# Mutating an antibody against a Dyadobacter DUF4406 protein

The target is a DUF4406 domain-containing protein from Dyadobacter, or possibly one domain of it: MKKIYISGKITGVPIEQARAKFAEAERILMCSGMDPVNPMKNGLPETASWKEHMVEDIEMLLDCQAILMLSCWRTSKGAKIKKAIAEQMGMEILTFKERNIDQKNSGAIRQS

The starting antibody Fv, with its heavy and light chains each numbered sequentially: VH: QVQLVQSGAEVKKPGSSVKVSCKASGGTFSDDSIIWVRQAPGQGLEWMGRIWNVNGIANYAQKFQGRVTITADKSTTTAYMELSSLRSEDTAVYYCARNRRDNYTYALEDWGQGTLVTVSS VL: DIQMTQSPSTLSASVGDRVTITCRASQSVGLSLAWYQQKPGKAPKLLIYKASKLQSGVPSRFSGSGSGTEFTLTISSLQPDDFATYYCQQSYSLPWTFGQGTKLEIK

Structure prediction before any mutation:
């Protein structure tokens, strides 16, 4: 069983949409017996800067064995940086199987 | 300050089941996970399983898979652990413990007082 | 499963002593390690999380260090209230596992 960091786009996405995406990823990981680490629950105040978030999120990531890349990661500077860190640390890089993006899914997890 | 209050001690016969309750007060129950740990007399601590209160998803140690069921009731802020097919080696103090607010503390911050379950013929 | 081994199993010490308890993991657990104190007839109490972070309300004489496979709990000046059994616990992977415990006794 593994601690899995959930990585995806947060900046520039409606906050409730981002929360819903990360919560669904949490649910899928919990069903699989994994331990989700959700950066939207990093305890920082709403006024925290992008830099402050990145520092806290990287600390959280470095406690994990794998990173789960949500589909929106390719347009997120923060998610790209975290993916690069995970690669250098030898973490597994995970994705969900392809699904319709407008539906909630219980998608299977796979290594990319 | 969160308090976890467990049900009272029980004496059980081999082959029966026990259900221990763990009532939480003074916090936000749905944001937490509840962990069950047991301690046999004179022995160390053994992790049994975990429930995510928000959605009722539970994970179990392989040793207990098939004998343990952990549930949570958000309306009463109470978690339950049921262990079936009891054996004498299941005699232990059973604890519930709470992991508060975020997954990345990875620690058991609050503990119930413990419930002694004695399995004897 | 990740096995956690504590040493020593029993430690005798006097009030005012500096004591150190070690915990070894069978494989790396990163910083995902906690320390607990347990007194007879009582539930365990969290002391240290993430290997070195002091839990709120715990006296500053307690400290933790280490990463990967080796960890230590240190009490800088032992107080009468500190005589108890101490457990390390990894939260790196399920099942979460505890060390076998270290009983700290009055000399």
């Amino acid at each position: 069983m593994k601690k899995i960091y959930i990585s995806g786009k947060i900046t520039g996405v409606p906050i409730e949409q981002a929360r819903a995406k990360f919560a669904e990823a949490e649910r899928i990981l919990m069903c699989s017996g994994m331990d989700p680490v959700n950066p939207m629950k990093n305890g920082l105040p709403e006024t925290a800067s992008w830099k402050e978030h990145m520092v806290e999120d990287i600390e959280m990531l470095l406690d994990c064995q794998a990173i789960l890349m949500l589909s929106c990661w390719r347009t997120s500077k923060g998610a790209k940086i975290k993916k690069a860190i995970a690669e250098q640390m030898g973490m597994e890089i995970l994705t969900f199987k392809e699904r319709n993006i407008d539906q909630k899914n219980s998608g299977a997890i796979r290594q990319s | 300050q969160v308090q976890l209050v467990q049900s009272g001690a029980e004496v059980k016969k081999p082959g029966s089941s026990v259900k221990v309750s763990c009532k939480a007060s003074g916090g936000t129950f749905s944001d937490d996970s509840i962990i069950w740990v047991r301690q046999a007399p004179g022995q160390g601590l053994e992790w049994m399983g975990r429930i995510w209160n928000v959605n009722g998803i539970a994970n179990y140690a392989q040793k207990f898979q098939g004998r343990v069921t952990i549930t949570a009731d958000k309306s009463t802020t109470t978690a339950y652990m049921e262990l079936s097919s009891l054996r004498s080696e299941d005699t232990a103090v059973y604890y519930c413990a709470r992991n508060r607010r975020d997954n990345y503390t990875y620690a058991l911050e609050d503990w119930g007082q413990g419930t002694l379950v004695t399995v004897s013929s | 499963d990740i096995q956690m081994t504590q040493s020593p199993s029993t430690l005798s010490a006097s009030v005012g002593d500096r004591v150190t308890i070690t915990c070894r993991a069978s494989q790396s657990v990163g910083l995902s390690l906690a320390w607990y104190q347990q007194k007879p007839g009582k539930a365990p109490k969290l002391l240290i999380y993430k290997a070195s972070k002091l839990q709120s309300g715990v006296p500053s004489r307690f400290s933790g260090s280490g990463s990967g496979t080796e960890f230590t709990l240190t009490i800088s000046s032992l107080q009468p209230d500190d005589f108890a059994t101490y457990y390390c616990q990894q939260s790196y992977s399920l099942p979460w596992t505890f060390g076998q415990g270290t009983k700290l006794e009055i000399k």

All structures and binding effects here are computed predictions, not experimental measurements.

1. Heavy W52L + light S32K makes the modelled interaction much weaker. In the starting design, heavy W52 in CDR-H2 lies against target M30 and P36, and light S32 in CDR-L1 hydrogen-bonds to target K3. The mutant has no reliable pose. Losing a broad ring could hurt, as could putting lysine beside lysine, but this pair cannot separate the two.

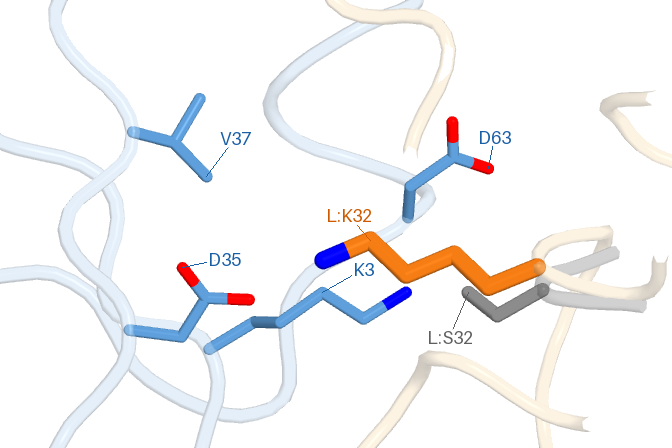
Light S32K overlaid on the earlier pose near target K3 and D63, with the old side chain gray, the new one orange and target residues blue. Each close-up shows one of several predicted models, with close polar atoms joined by dashes; the text counts only contacts that most of the models share.

2. With heavy W52L alone, the modelled interaction is again far weaker, and the antibody finds no convincing placement. Leucine is still hydrophobic, so the patch at target M30 and P36 probably needs the size and flat face of tryptophan.

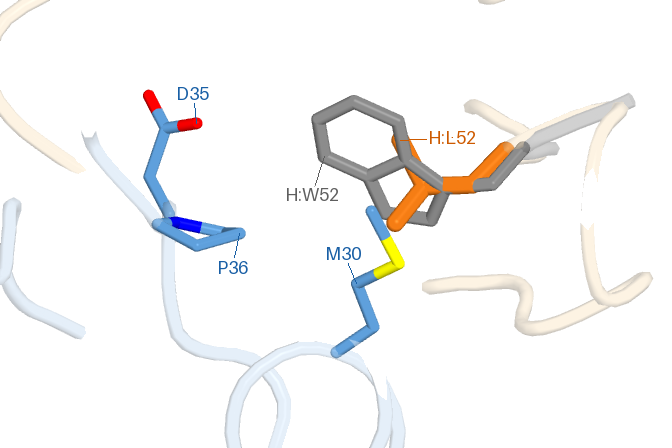
Heavy W52L overlaid on the earlier pose, beside target M30, D35 and P36.

3. Heavy W52R + heavy Y106K weakens the modelled interaction sharply. Heavy Y106, in CDR-H3, normally rests on target K3, V37 and D63. Here two aromatic contacts give way to flexible, positively charged side chains, and no dependable pose emerges. Losing the tryptophan may be explanation enough, so the effect of Y106K stays unknown.

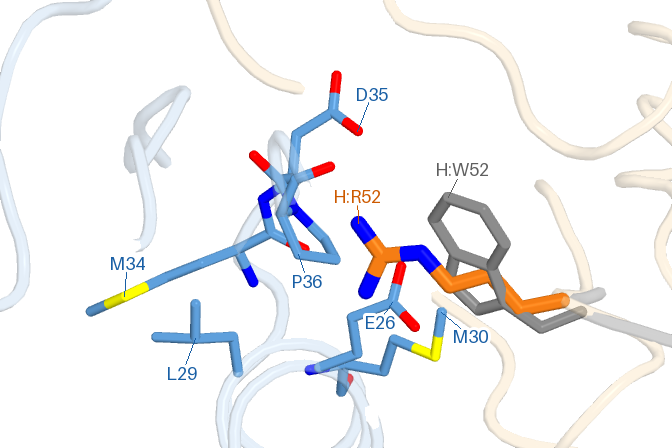
Heavy W52R overlaid on the earlier pose, near target E26, M30, D35 and P36.

4. Heavy R50N + light L94W strengthens the modelled interaction and becomes the incumbent. Heavy position 50, in CDR-H2, gives up its salt bridge to target D35 and only grazes target M1. In CDR-L3, light L94 simply leaned on target M1, whereas W94 covers both M1 and D35, hydrogen-bonds to D35 and pairs backbone to backbone with M1. Tryptophan offers a broad surface and a hydrogen-bond donor, which plausibly makes up for the lost bridge, though neither mutation is tested alone.

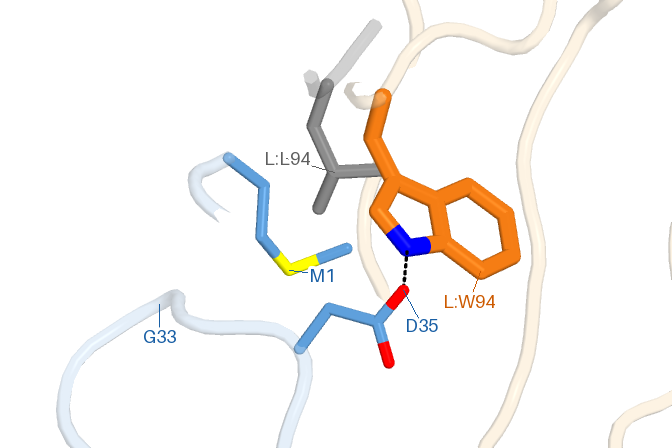
Light L94W with target M1, G33 and D35.

5. Heavy N50V + heavy Y104L leaves the modelled interaction weaker than the incumbent's. Heavy Y104, in CDR-H3, sits against target V37, N38, K41 and M60 and hydrogen-bonds to target E26 and the N38 backbone. Leucine, lacking the ring and hydroxyl, keeps only K41 and M60. Heavy V50 makes no lasting contact. Elsewhere, heavy W52 loses touch with target D35, while heavy Y106 gains a hydrogen bond to the target P36 backbone. The missing tyrosine looks the likelier cause, since N50 did so little at the interface.

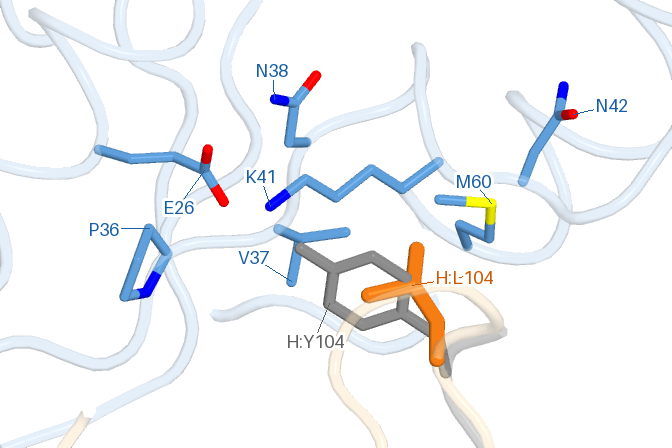
Heavy Y104L among target E26, V37, N38, K41 and M60.

6. For heavy W52L + light W94L, the modelled interaction gets much weaker. Both tryptophans flanking target D35 are gone, and the model cannot settle on a pose. W52L was already this damaging alone, so the mutant says little about light position 94.

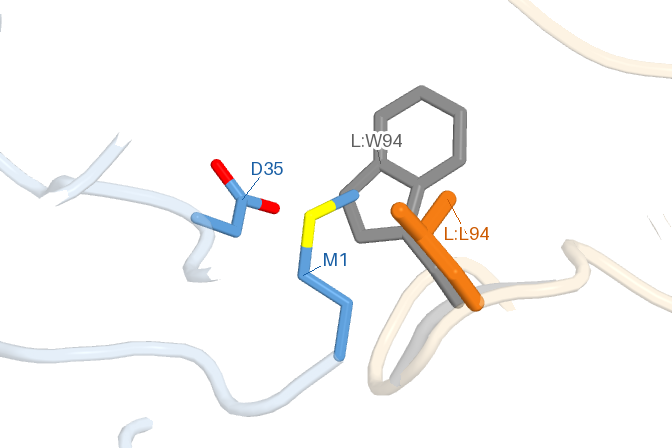
Light W94L overlaid on the earlier pose, next to target M1 and D35.

7. Heavy I57F + light S32E leaves the modelled interaction about the same, and the incumbent stays. Heavy I57, in CDR-H2, touches target M30 and C31, while phenylalanine meets C31 and G33. Light E32 might be expected to pair with target K3, but it rests against target K41, and the serine's hydrogen bond is gone. The whole antibody sits differently, so these contacts cannot be read as simple local swaps.

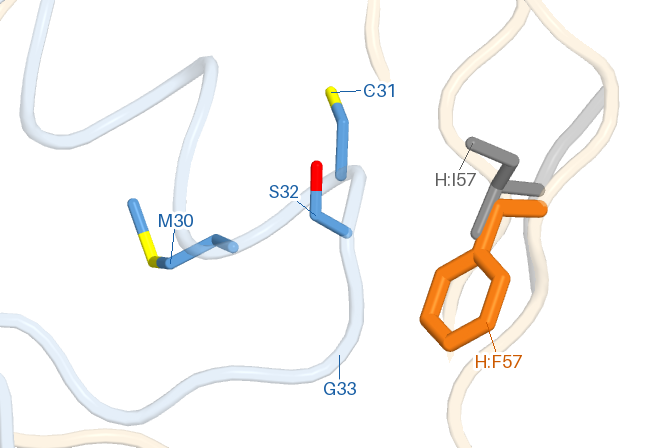
Heavy I57F near target M30, C31 and G33, with the old binder overlaid on the new pose.

8. Heavy I57V gives a stronger modelled interaction and takes over as the incumbent. Valine is one carbon smaller and only brushes target M30 and C31, where isoleucine pressed against them. The contacts do not explain the gain, although a smaller branched residue may let the loop sit more comfortably against this target helix.

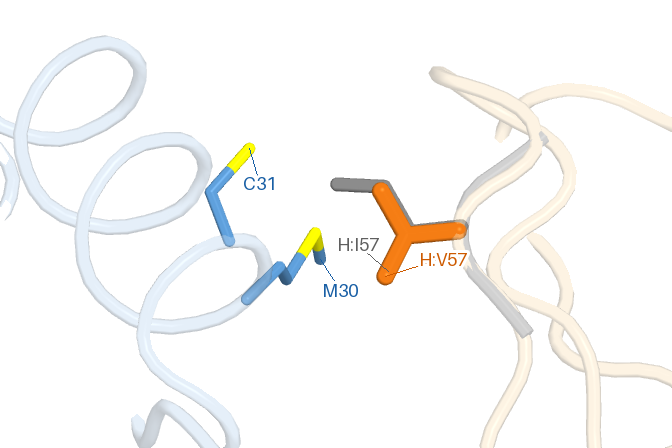
Heavy I57V beside target M30 and C31.

9. Under heavy N59T + light L31D, the modelled interaction becomes far weaker. Heavy position 59, in CDR-H2, touches target M1 either way. Light L31, in CDR-L1, had a backbone hydrogen bond to target D63, and aspartate replaces that with a close approach between two negative charges. Light K50 also loses a salt bridge to target E56, heavy W52 leaves target P36 and light Y92 leaves target D63, while heavy V57 gains contact with target C31. Repulsion is a plausible cause, though N59T may contribute.

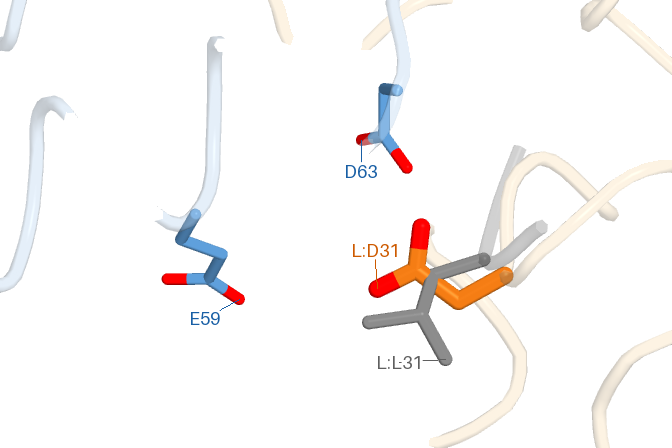
Light L31D near target E59 and D63.

10. Heavy V57I + light Y92F weakens the modelled interaction. Isoleucine restores the closer contact with target M30 and C31. Light F92, in CDR-L3, keeps the tyrosine's contacts with target D63 and Q65 and adds C64. Extra contact evidently guarantees nothing. Undoing the gain of mutant 8 could account for the result, so the tyrosine hydroxyl's value remains open.

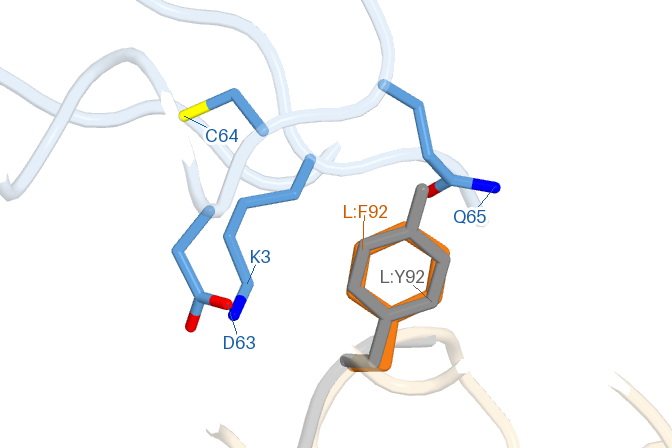
Light Y92F with target K3, D63, C64 and Q65.

11. Light L31R brings no real change in the modelled interaction, so leucine stays. Arginine looks well matched to target E59 and D63, yet it only skims them, forms no salt bridge and loses the backbone hydrogen bond to D63. Positive charge appears tolerated here without being rewarded.

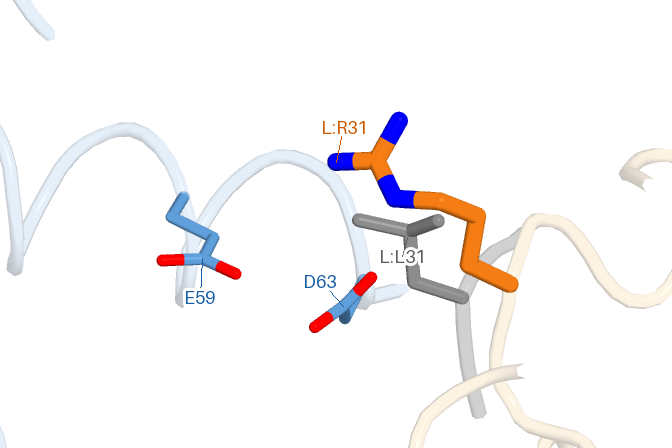
Light L31R near target E59 and D63.

12. The combination heavy R101A + light S93K makes the modelled interaction a great deal weaker. In the incumbent, heavy R101 in CDR-H3 forms a salt bridge with target D35 and hydrogen-bonds to the target P36 backbone. Light S93, in CDR-L3, hardly reaches target M1 and Q65. The mutant has no trustworthy pose. Alanine can make neither of the arginine's bonds, which makes it the main suspect, but the new lysine is not ruled out.

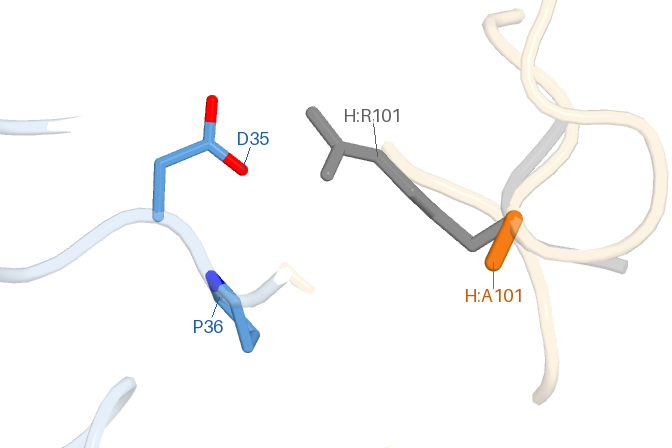
Heavy R101A overlaid on the earlier pose, beside target D35 and P36.

13. With light G30K + light K50R, the modelled interaction weakens greatly. Light G30, in CDR-L1, lies just within reach of target D63, and light K50, in CDR-L2, forms a salt bridge with target E56. Both replacements suit this acidic surface in charge, yet no clear pose survives. The loop may need glycine's flexibility, or the bulkier side chains may not fit.

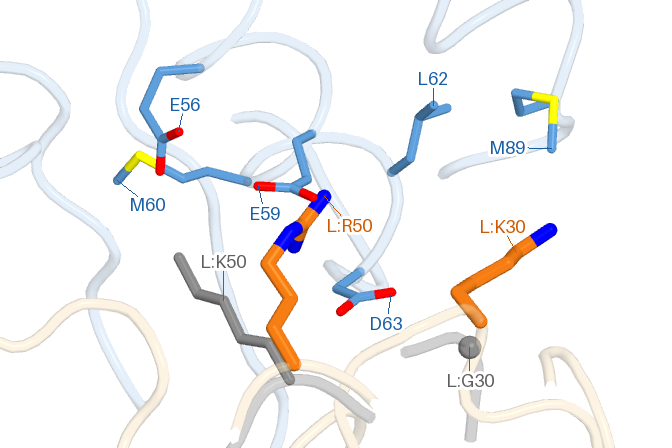
Light G30K and light K50R overlaid on the earlier pose, near target E56, E59 and D63.

14. Heavy N55D + heavy Y106D yields a much weaker modelled interaction. Heavy position 55, in CDR-H2, stays at the fringe of target R27, M30 and C31. Heavy D106 swaps the tyrosine's packing on target K3 for a salt bridge, and heavy R101 gains a backbone hydrogen bond to target K41. However, heavy V54 leaves target M30, and light W94 loses its backbone pairing with target M1. The new bridge may be a poor trade for the ring, especially with acidic target residues nearby, though N55D could share the blame.

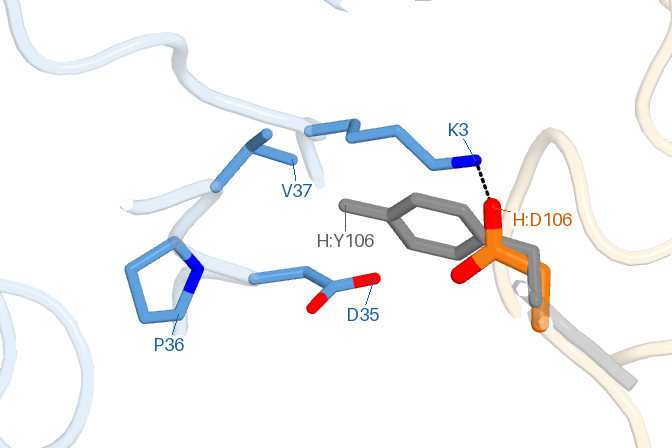
Heavy Y106D with target K3, D35, P36 and V37.

15. Heavy N103G + light S32L makes the modelled interaction stronger and becomes the incumbent. In CDR-H3, heavy N103 only grazed target K41 and G43, while glycine forms a backbone-to-backbone hydrogen bond with K41, perhaps because the loop bends more freely. Light L32 packs against target K3 and D63, to which serine had hydrogen-bonded. Light K50 shifts its salt bridge from target E56 to E59, light L31 loses its bond to target D63, and heavy Y104 packs less on target N38. Either mutation, or both, could drive the gain.

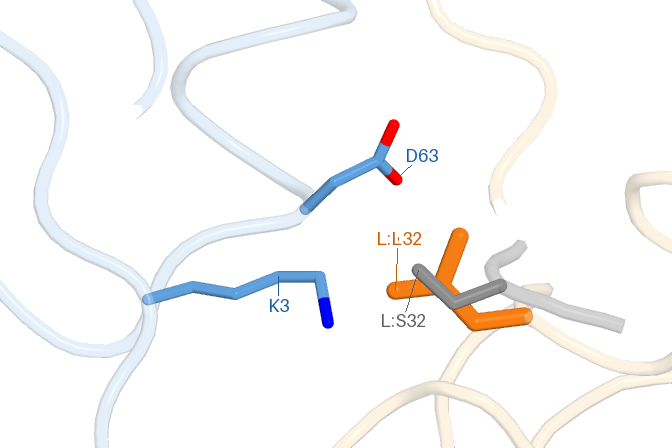
Light S32L beside target K3 and D63.

The best design overall is mutant 15, which carries heavy R50N + I57V + N103G and light S32L + L94W. Its predicted interface is confident, and its modelled interaction is far stronger than the starting design's.

Its sequences are: VH: QVQLVQSGAEVKKPGSSVKVSCKASGGTFSDDSIIWVRQAPGQGLEWMGNIWNVNGVANYAQKFQGRVTITADKSTTTAYMELSSLRSEDTAVYYCARNRRDGYTYALEDWGQGTLVTVSS VL: DIQMTQSPSTLSASVGDRVTITCRASQSVGLLLAWYQQKPGKAPKLLIYKASKLQSGVPSRFSGSGSGTEFTLTISSLQPDDFATYYCQQSYSWPWTFGQGTKLEIK

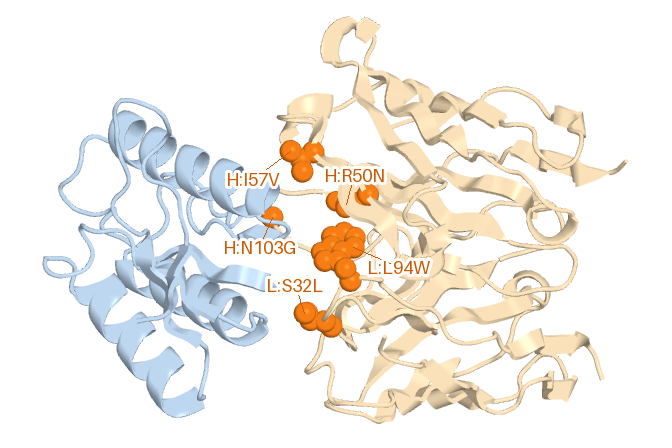
The final complex, with the target pale blue, the antibody pale orange and side chains that differ from the start shown as orange spheres.

So what does this target want? The predictions favor aromatic side chains around a few well-placed charges. The clearest case is tryptophan at heavy 52, covering target M30, D35 and P36. Target D35 is also held by a salt bridge from heavy R101 and a hydrogen bond from light W94, whose ring covers target M1. Tyrosine appears to suit heavy 104, against target V37, K41 and M60, and heavy 106, against target K3 and D63. Light K50 and K53 meet the acidic patch at target E59 and D63, while the backbone of light S91 and Y92 hydrogen-bonds to target K3.

Smaller residues have a place too. The predictions prefer valine to isoleucine at heavy 57, and they favor glycine at heavy 103 together with leucine at light 32.

They argue against replacing heavy W52 and, less directly because those mutations came in pairs, against removing heavy R101, swapping out the CDR-H3 tyrosines, putting an acid at light 31 or enlarging light 30 and 50 together. Matching charges is not enough, since no mutant that introduces a charged side chain strengthens the modelled interaction.